# A minibinder against a Talaromyces AA1-like protein

The target was an AA1-like domain-containing protein from Talaromyces sect. Islandici: MHFLPILAVSLGNVLFASAYWKRATYYHDNNCDAGGDFAAQYFEYDPGSDGVYCFNVTAKAPVQSIYDPDVGGDPHTPGSSYYSSVSFDEPGCKGRSSKGNSQCVTAGSKNETFAIKSWQNVYHAGSS

The starting binder was a 63-residue miniprotein: QRSGTTVSVEISPKELLAMSDEELKEKIFEEATYEGDPDRSEAEAKAEVFEEFLKFKAELRAQ

The predicted pose of the binder on its target:
Amino acid sequence: MHFLPILAVSLGNVLFASAYWKRATYYHDNNCDAGGDFAAQYFEYDPGSDGVYCFNVTAKAPVQSIYDPDVGGDPHTPGSSYYSSVSFDEPGCKGRSSKGNSQCVTAGSKNETFAIKSWQNVYHAGSS
Amino acid sequence: QRSGTTVSVEISPKELLAMSDEELKEKIFEEATYEGDPDRSEAEAKAEVFEEFLKFKAELRAQ
């Protein structure tokens, strides 16, 4: 039964048995409003990589905003490294784009939005 | 250099809370889309994502 292995793995072995899985949550609205989420997509990637990973949206419905827990948009901790985001209106991180520093990844402004088809995190090295 | 796997399925938090663990597993294995290295086991990736959903469900219930 999965519950016992999950509990044991959660206490120590989940980090060994799983690669880093990002859960991105997709919203119909452009503000990650509570209750507006309709889908999730999981991405396995190496979070320590210096390379840019392009996250392709495969949801059937249009996505107007994305909760991405890896975006570090708050420099409360001076000198820390963080990730910002760029969203795109085409797969493969191409086309019209929008930059952001919020865990709520959006596309454009309130008056000029697009459906998000891909996004990426942009790494910002910390100062010591 | 970098390889990644994606597993995608349309499940809201409300749906997740209403599903049994067996229903969730079936939905992931039958409906989730898989994109990854052809040599990567799709079934293993889906099983890992199923376990991630179970953790998320437990977190939601604890709220």
């Amino acid at each position: 039964m999965h519950f016992l292995p999950i509990l044991a793995v959660s206490l120590g072995n989940v980090l060994f048995a799983s690669a880093y899985w990002k859960r991105a949550t997709y919203y119909h609205d452009n503000n990650c409003d509570a209750g507006g989420d309709f889908a999730a997509q999981y991405f396995e990637y190496d979070p320590g990589s210096d390379g840019v990973y392009c996250f392709n949206v495969t949801a059937k419905a249009p996505v107007q905003s994305i909760y991405d827990p890896d975006v570090g948009g708050d420099p409360h901790t001076p000198g820390s490294s963080y990730y910002s985001s760029v969203s795109f209106d085409e797969p493969g991180c191409k086309g019209r784009s929008s930059k952001g520093n919020s865990q709520c990844v959006t596309a454009g402004s309130k008056n000029e939005t697009f459906a998000i088809k891909s996004w990426q995190n942009v790494y910002h090295a910390g100062s010591s | 250099q970098r390889s990644g796997t994606t597993v995608s399925v349309e499940i809201s938090p409300k749906e997740l809370l209403a599903m049994s663990d067996e229903e969730l597993k079936e939905k992931i294995f039958e409906e989730a889309t898989y994109e990854g290295d052809p040599d990567r086991s799709e079934a293993e990736a889906k099983a890992e994502v199923f376990e991630e959903f179970l953790k998320f469900k437990a977190e939601l219930r604890a709220q």

The site centred on target strands bearing Trp21, Arg23, Thr25 and Phe38 through Glu44. The binder's first strand paired with this surface, flanked by loops, while its third helix lay across the target's Trp21 and Tyr42.

Every structure and outcome described here came from prediction, and none was measured. Each variant was compared with the parent sequence, meaning the best design up to that point.

## The strand, its loops and the third helix

We began with R2K and F50L, and predicted binding was weaker. The binder's Arg2 had rested against the target's Gly51 and Tyr53, while Phe50, in the third helix, had no lasting contact. Lysine lacks arginine's flat, stackable end, but with no reliable pose, that explanation remained a guess.

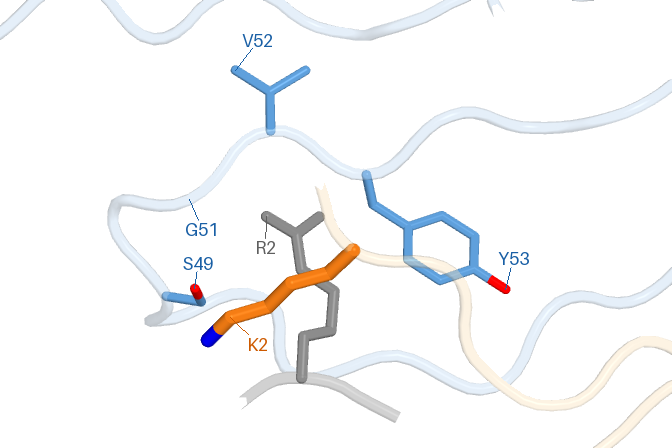
R2K, overlaid on the earlier pose near the target's Gly51 and Tyr53, with the old side chain gray, the new one orange and target residues blue. Here and below, any dashes link polar atoms that lie close in one sampled model; a bond that most other predictions lack is treated as absent in the text.

F50Q with K55Y also came out behind in the prediction. Neither helix position had touched the target consistently, yet the complex became uncertain. The contacts offered no explanation, although losing phenylalanine could have disturbed the binder's own packing.

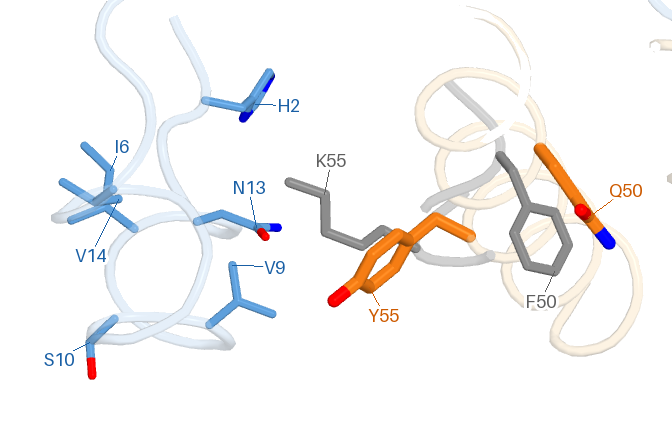
K55Y and F50Q, with the target's Ile6, Val9, Ser10 and Asn13.

G4P and E10D, both in loops, left predicted binding about the same. Proline settled against the target's Phe43, Tyr53 and Phe55, where glycine had made little contact. The shorter Asp10 lay against target Ala39 and Lys60 but lacked glutamate's hydrogen bond to the Lys60 backbone. Gains and losses may have cancelled, and the parent sequence stayed.

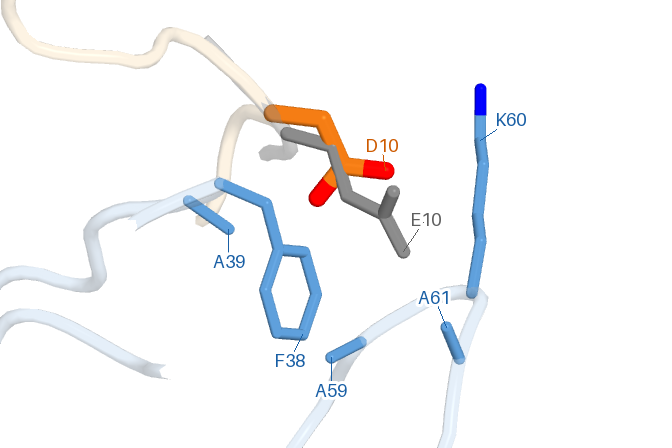
E10D, with the target's Phe38, Ala39 and Lys60.

The calculation strongly disfavored V7L with E51V. The binder's Val7 had leaned on target Trp21 and paired its backbone with Tyr42, whereas Glu51 had no regular partner. No dependable pose emerged. Valine's branching close to the backbone suits strands, so leucine may have fitted less well.

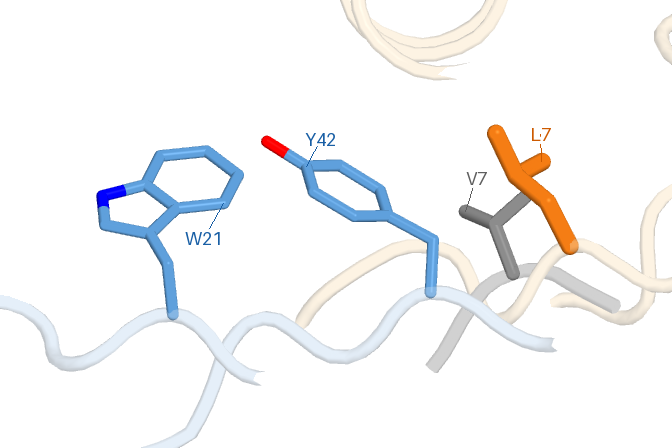
V7L, with the target's Trp21 and Tyr42.

With E48I and F53L in the helix, predicted binding was weaker. Glu48 had sat near the target's like-charged Glu44, but had also packed against and hydrogen-bonded to Trp21. The binder's Phe53 had covered target Ala40 and Tyr42. The pose was unresolved, and losing either the hydrogen bond or the ring could have outweighed any relief of repulsion.

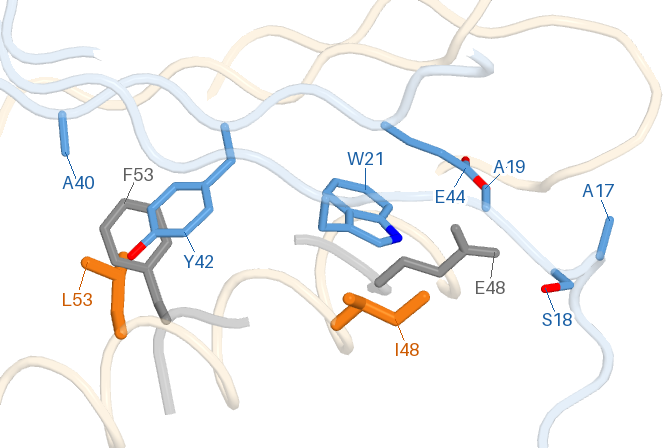
E48I and F53L, with the target's Trp21, Ala40, Tyr42 and Glu44.

R2E with T6K fell behind in the prediction. These mutations reversed the charge beside the target's Tyr53 and put a long, charged chain where threonine had met target Phe43. The model could not place the binder reliably, leaving the cause open.

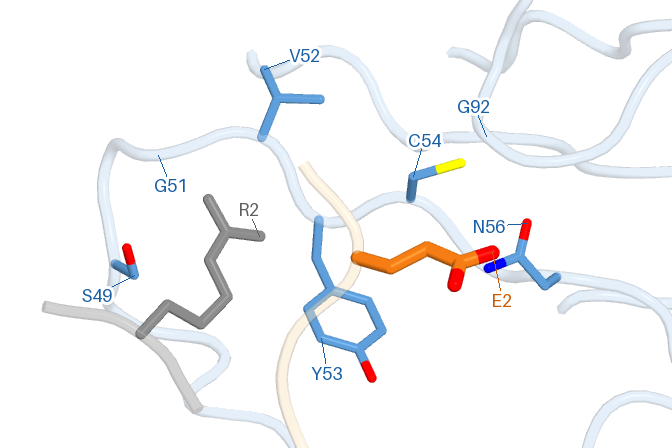
R2E, overlaid on the earlier pose near the target's Gly51, Val52 and Tyr53.

Next came E10D with F56W, and predicted binding was much stronger. The binder's Phe56 had reached only target Arg23, while tryptophan spread across Arg23, Thr25 and Ala40. Its broad ring plausibly suited a patch made of arginine's flat face and small side chains. Asp10 kept the hydrogen bond to the target's Lys60 backbone and added contact with Phe38, and the binder's N-terminal loop paired with target Val52 and Cys54. E10D had appeared earlier without a gain, but beside another mutation, so the credit could not be divided. Both mutations entered the parent sequence.

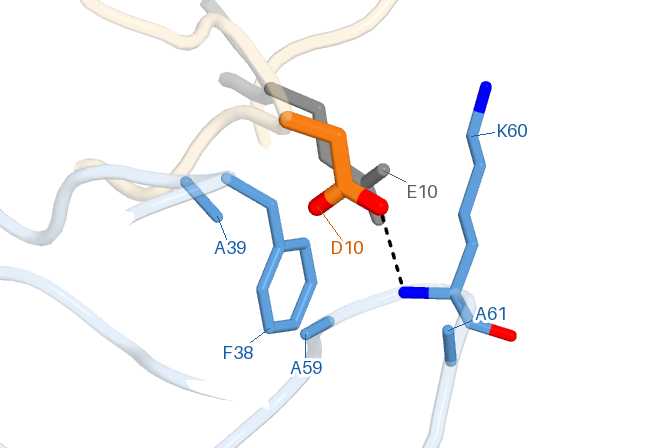
E10D, with the target's Phe38, Ala39, Ala59 and Lys60.

V7N with V49Y came out far behind in the prediction, with no trustworthy pose. Both binder valines had touched target Trp21, and Val49 had also met Tyr42. A polar amide and a bulky ring may have been poor replacements for compact hydrophobic groups on this aromatic surface.

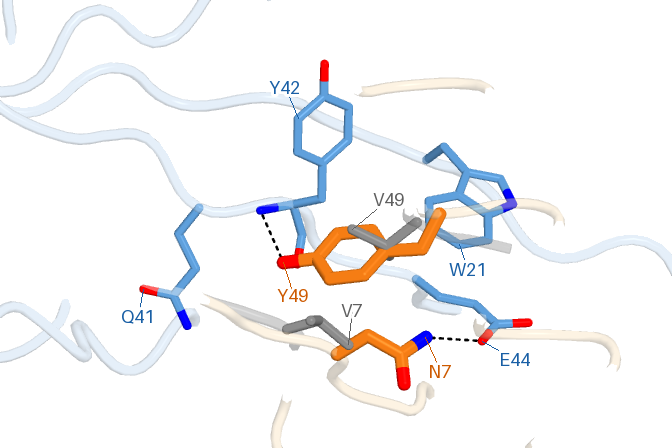
V7N and V49Y, with the target's Trp21 and Tyr42.

Predicted binding was much weaker for R2P with W56F. Proline, which has no backbone NH, lost Arg2's pairing with target Val52 and Cys54 and only grazed Tyr53. The restored phenylalanine touched target Arg23 but gave up Thr25 and Ala40. This fitted a useful role for tryptophan without isolating it.

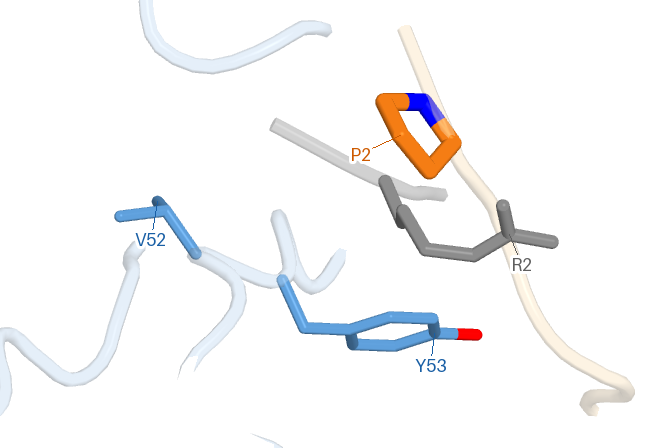
R2P, with the target's Val52 and Tyr53.

## Along the strand pairing and over Tyr42

D10T and I11V, in the loop after the strand, were heavily disfavored by the calculation. Threonine made only glancing contact with the target's Phe38, Ala39 and Lys60, and lost the hydrogen bond to that lysine's backbone. An acidic group may suit this lysine-bearing loop better. Valine, like the isoleucine it replaced, hardly touched the target.

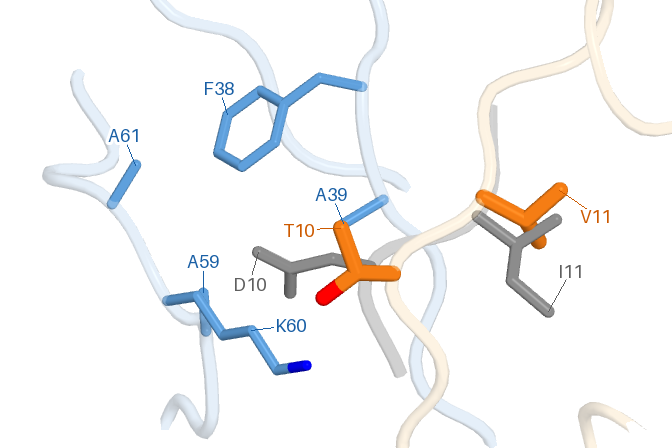
D10T and I11V, with the target's Phe38, Ala39 and Lys60.

For G4K with T6V, predicted binding was far weaker. The backbone at binder position 4 switched partners from target Cys54 to Glu44. Val6 kept target Phe43 but lost threonine's contacts with Gln41 and Phe55. Giving up glycine's flexibility or threonine's hydroxyl may have repositioned this stretch.

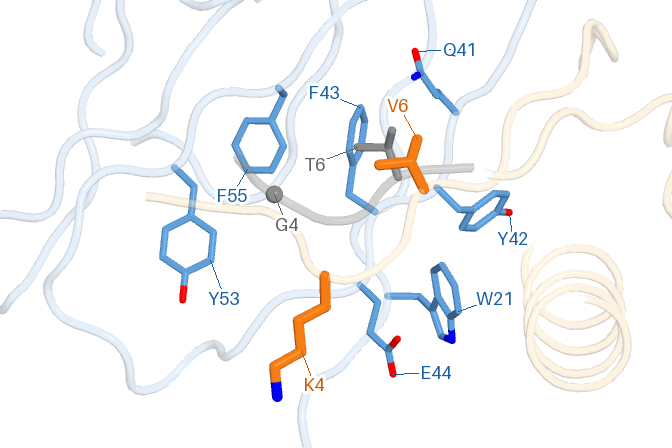
T6V and G4K, with the target's Gln41, Phe43, Glu44 and Phe55.

I11E with P13Q trailed far behind in the prediction, and the binding pose became uncertain. Pro13, in the first helix, had rested on the target's Asp37, while Ile11 had only brushed Phe38 through Ala40. A new negative charge near that aspartate, or a loss of hydrophobic packing within the binder, might have contributed.

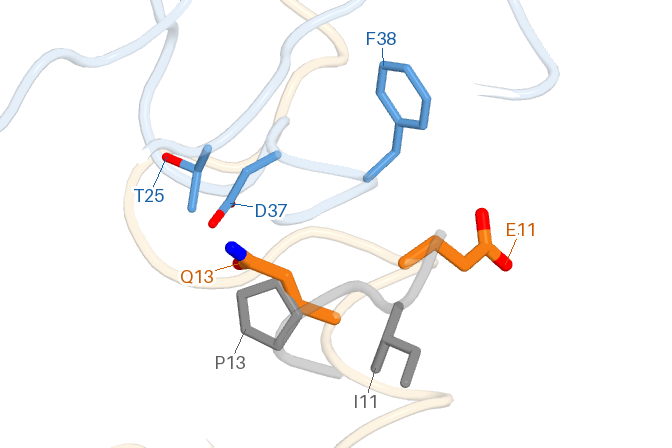
I11E and P13Q, overlaid on the earlier pose near the target's Thr25, Asp37 and Phe38.

The calculation also strongly disfavored T6I with E52K, giving no reliable arrangement. Thr6 had touched the target's Gln41, Phe43 and Phe55, and the binder's Glu52 had lain across target Trp21 and Tyr42. The variant removed a hydroxyl and reversed a charge, and either could have mattered.

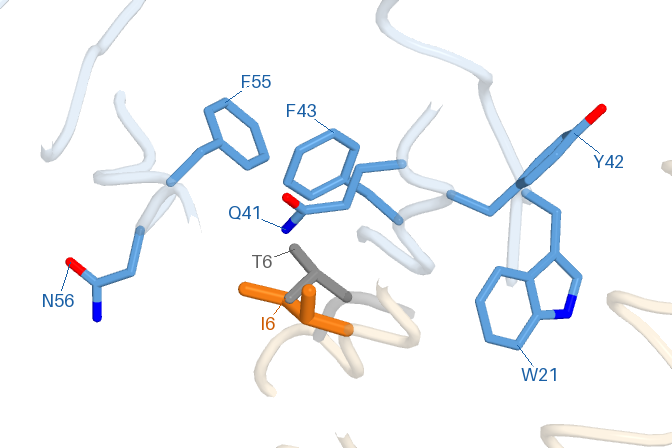
T6I, with the target's Gln41, Phe43 and Phe55.

V7H with E52R made predicted binding much weaker. Yet histidine kept valine's contact with target Trp21 and backbone pairing with Tyr42, and arginine kept glutamate's contacts with both residues. Some contacts nearer the binder's N-terminus disappeared, but the local contacts did not explain the drop.

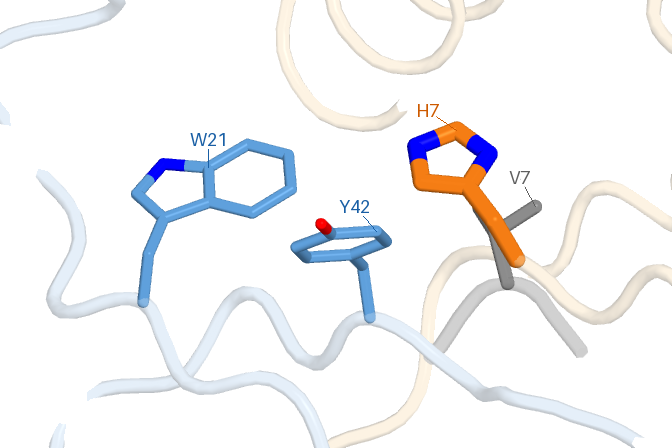
V7H, with the target's Trp21 and Tyr42.

I11R with E52M came out far behind in the prediction. Arginine remained marginal at the interface. Methionine still covered target Trp21 and Tyr42, but the hydrogen bond from the binder's position 52 backbone to Tyr42 was gone, as was Arg2's backbone pairing. Preserving the local packing was apparently not enough.

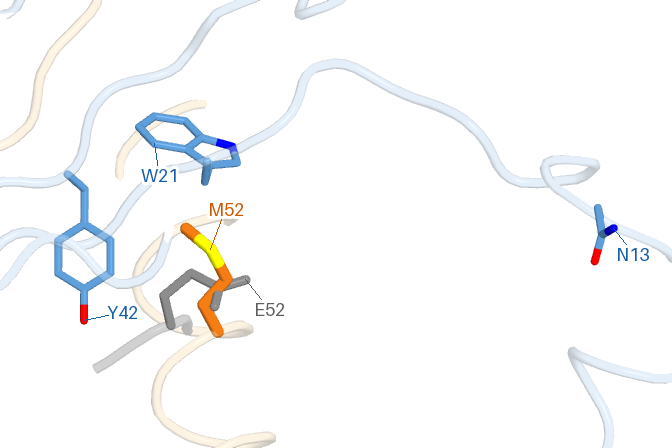
E52M, with the target's Asn13, Trp21 and Tyr42.

## Around Gln41 and Trp21

S8T with P13A was favored by the calculation. Thr8 retained serine's hydrogen bond to target Gln41 and added another to Thr58. Where proline had simply packed against target Asp37, alanine formed a backbone hydrogen bond to it. The binder's Thr6 also gained hydrogen bonds to target Gln41 and the Tyr42 backbone, although some N-terminal contacts were lost. Threonine's strand preference and alanine's free backbone NH may both have helped, and the pair joined the parent sequence.

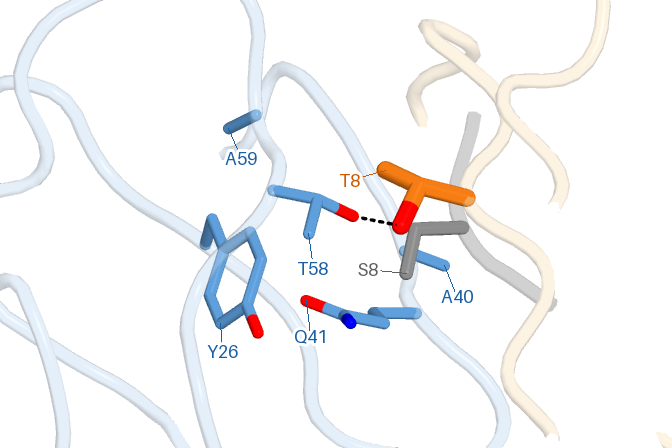
S8T, with the target's Ala40, Gln41 and Thr58.

T6N with F53Q neither gained nor lost appreciably in the prediction. Asparagine kept the hydrogen bond to target Gln41 and the contact with Phe43, but not the bond to the Tyr42 backbone. Glutamine still met target Tyr42 while losing Ala40. New contacts from the binder's Thr33 and Glu35 to target Thr58 may have compensated. The parent sequence was retained.

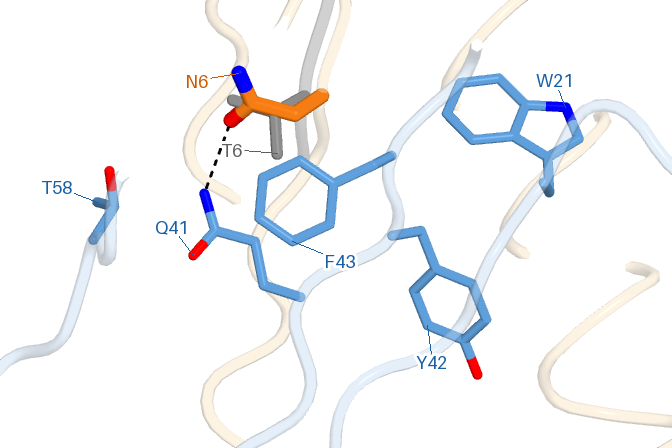
T6N, with the target's Gln41, Tyr42 and Phe43.

With E48R and K55V, predicted binding was essentially unchanged, so neither was kept. Arg48 removed the like-charge pairing with target Glu44, stayed against Trp21 and moved its hydrogen bond to the Ala19 backbone. Val55 lost lysine's faint contact with target Ala17. The salt bridge between binder Glu59 and target Arg23 also disappeared, perhaps offsetting any benefit.

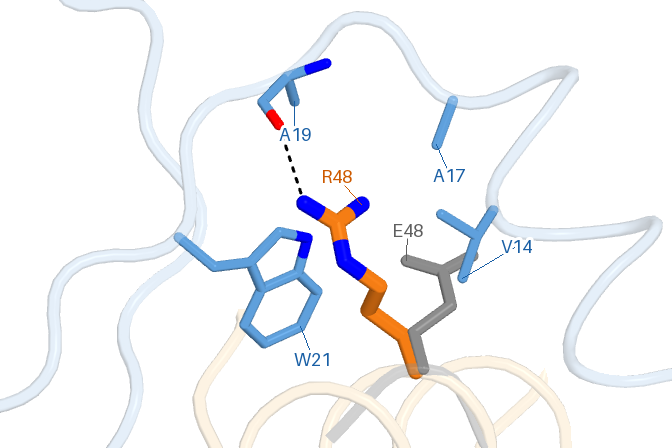
E48R, with the old binder overlaid on the new pose near the target's Ala17, Ala19 and Trp21.

## The interface as a whole

The best design carried S8T, E10D, P13A and F56W, and its predicted binding was much stronger than at the start, with a confidently modelled interface.

Its sequence was: QRSGTTVTVDISAKELLAMSDEELKEKIFEEATYEGDPDRSEAEAKAEVFEEFLKWKAELRAQ

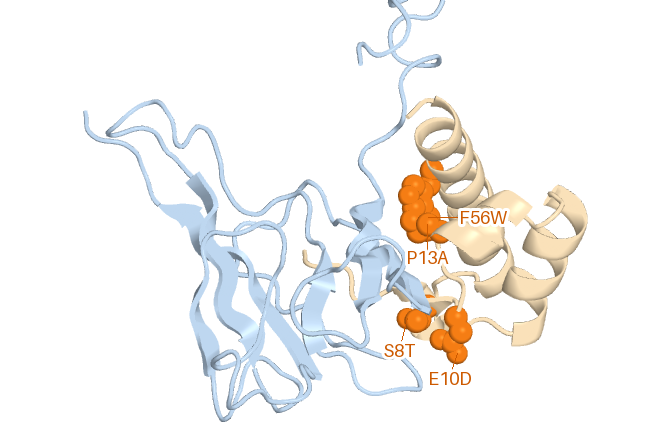
The final complex, with the target pale blue, the binder pale orange and side chains that differ from the start as orange spheres.

Because mutations came in pairs, the lessons for single positions remained inferences. The predictions favored a binder whose positions 5 to 11 paired their backbone with the target's Glu44, Tyr42, Ala40 and Phe38. Along that stretch they favored compact valine at 7, small hydrogen-bonding side chains at 6 and 8 facing target Gln41, and an acidic residue at 10 beside target Lys60. Alanine at binder position 13 allowed a backbone hydrogen bond to target Asp37.

On the helix, the favored design placed Val49 and Glu52 over the target's Trp21 and Tyr42, and a large aromatic at 56 against target Arg23 and Ala40. The binder's Arg40 and Glu59 formed salt bridges with target Glu44 and Arg23, respectively. Binder positions 48 and 53 accepted some polar replacements, so long as the rest of the interface held, and removing the apparent repulsion at 48 brought no net gain.

The predictions disfavored variants with larger or polar residues at binder position 7, hydrophobic residues or lysine at 6, or replacements for Arg2 or Glu52. They also disfavored every variant that changed Ile11 or Phe50, a reason to be cautious even with side chains that hardly touch the target.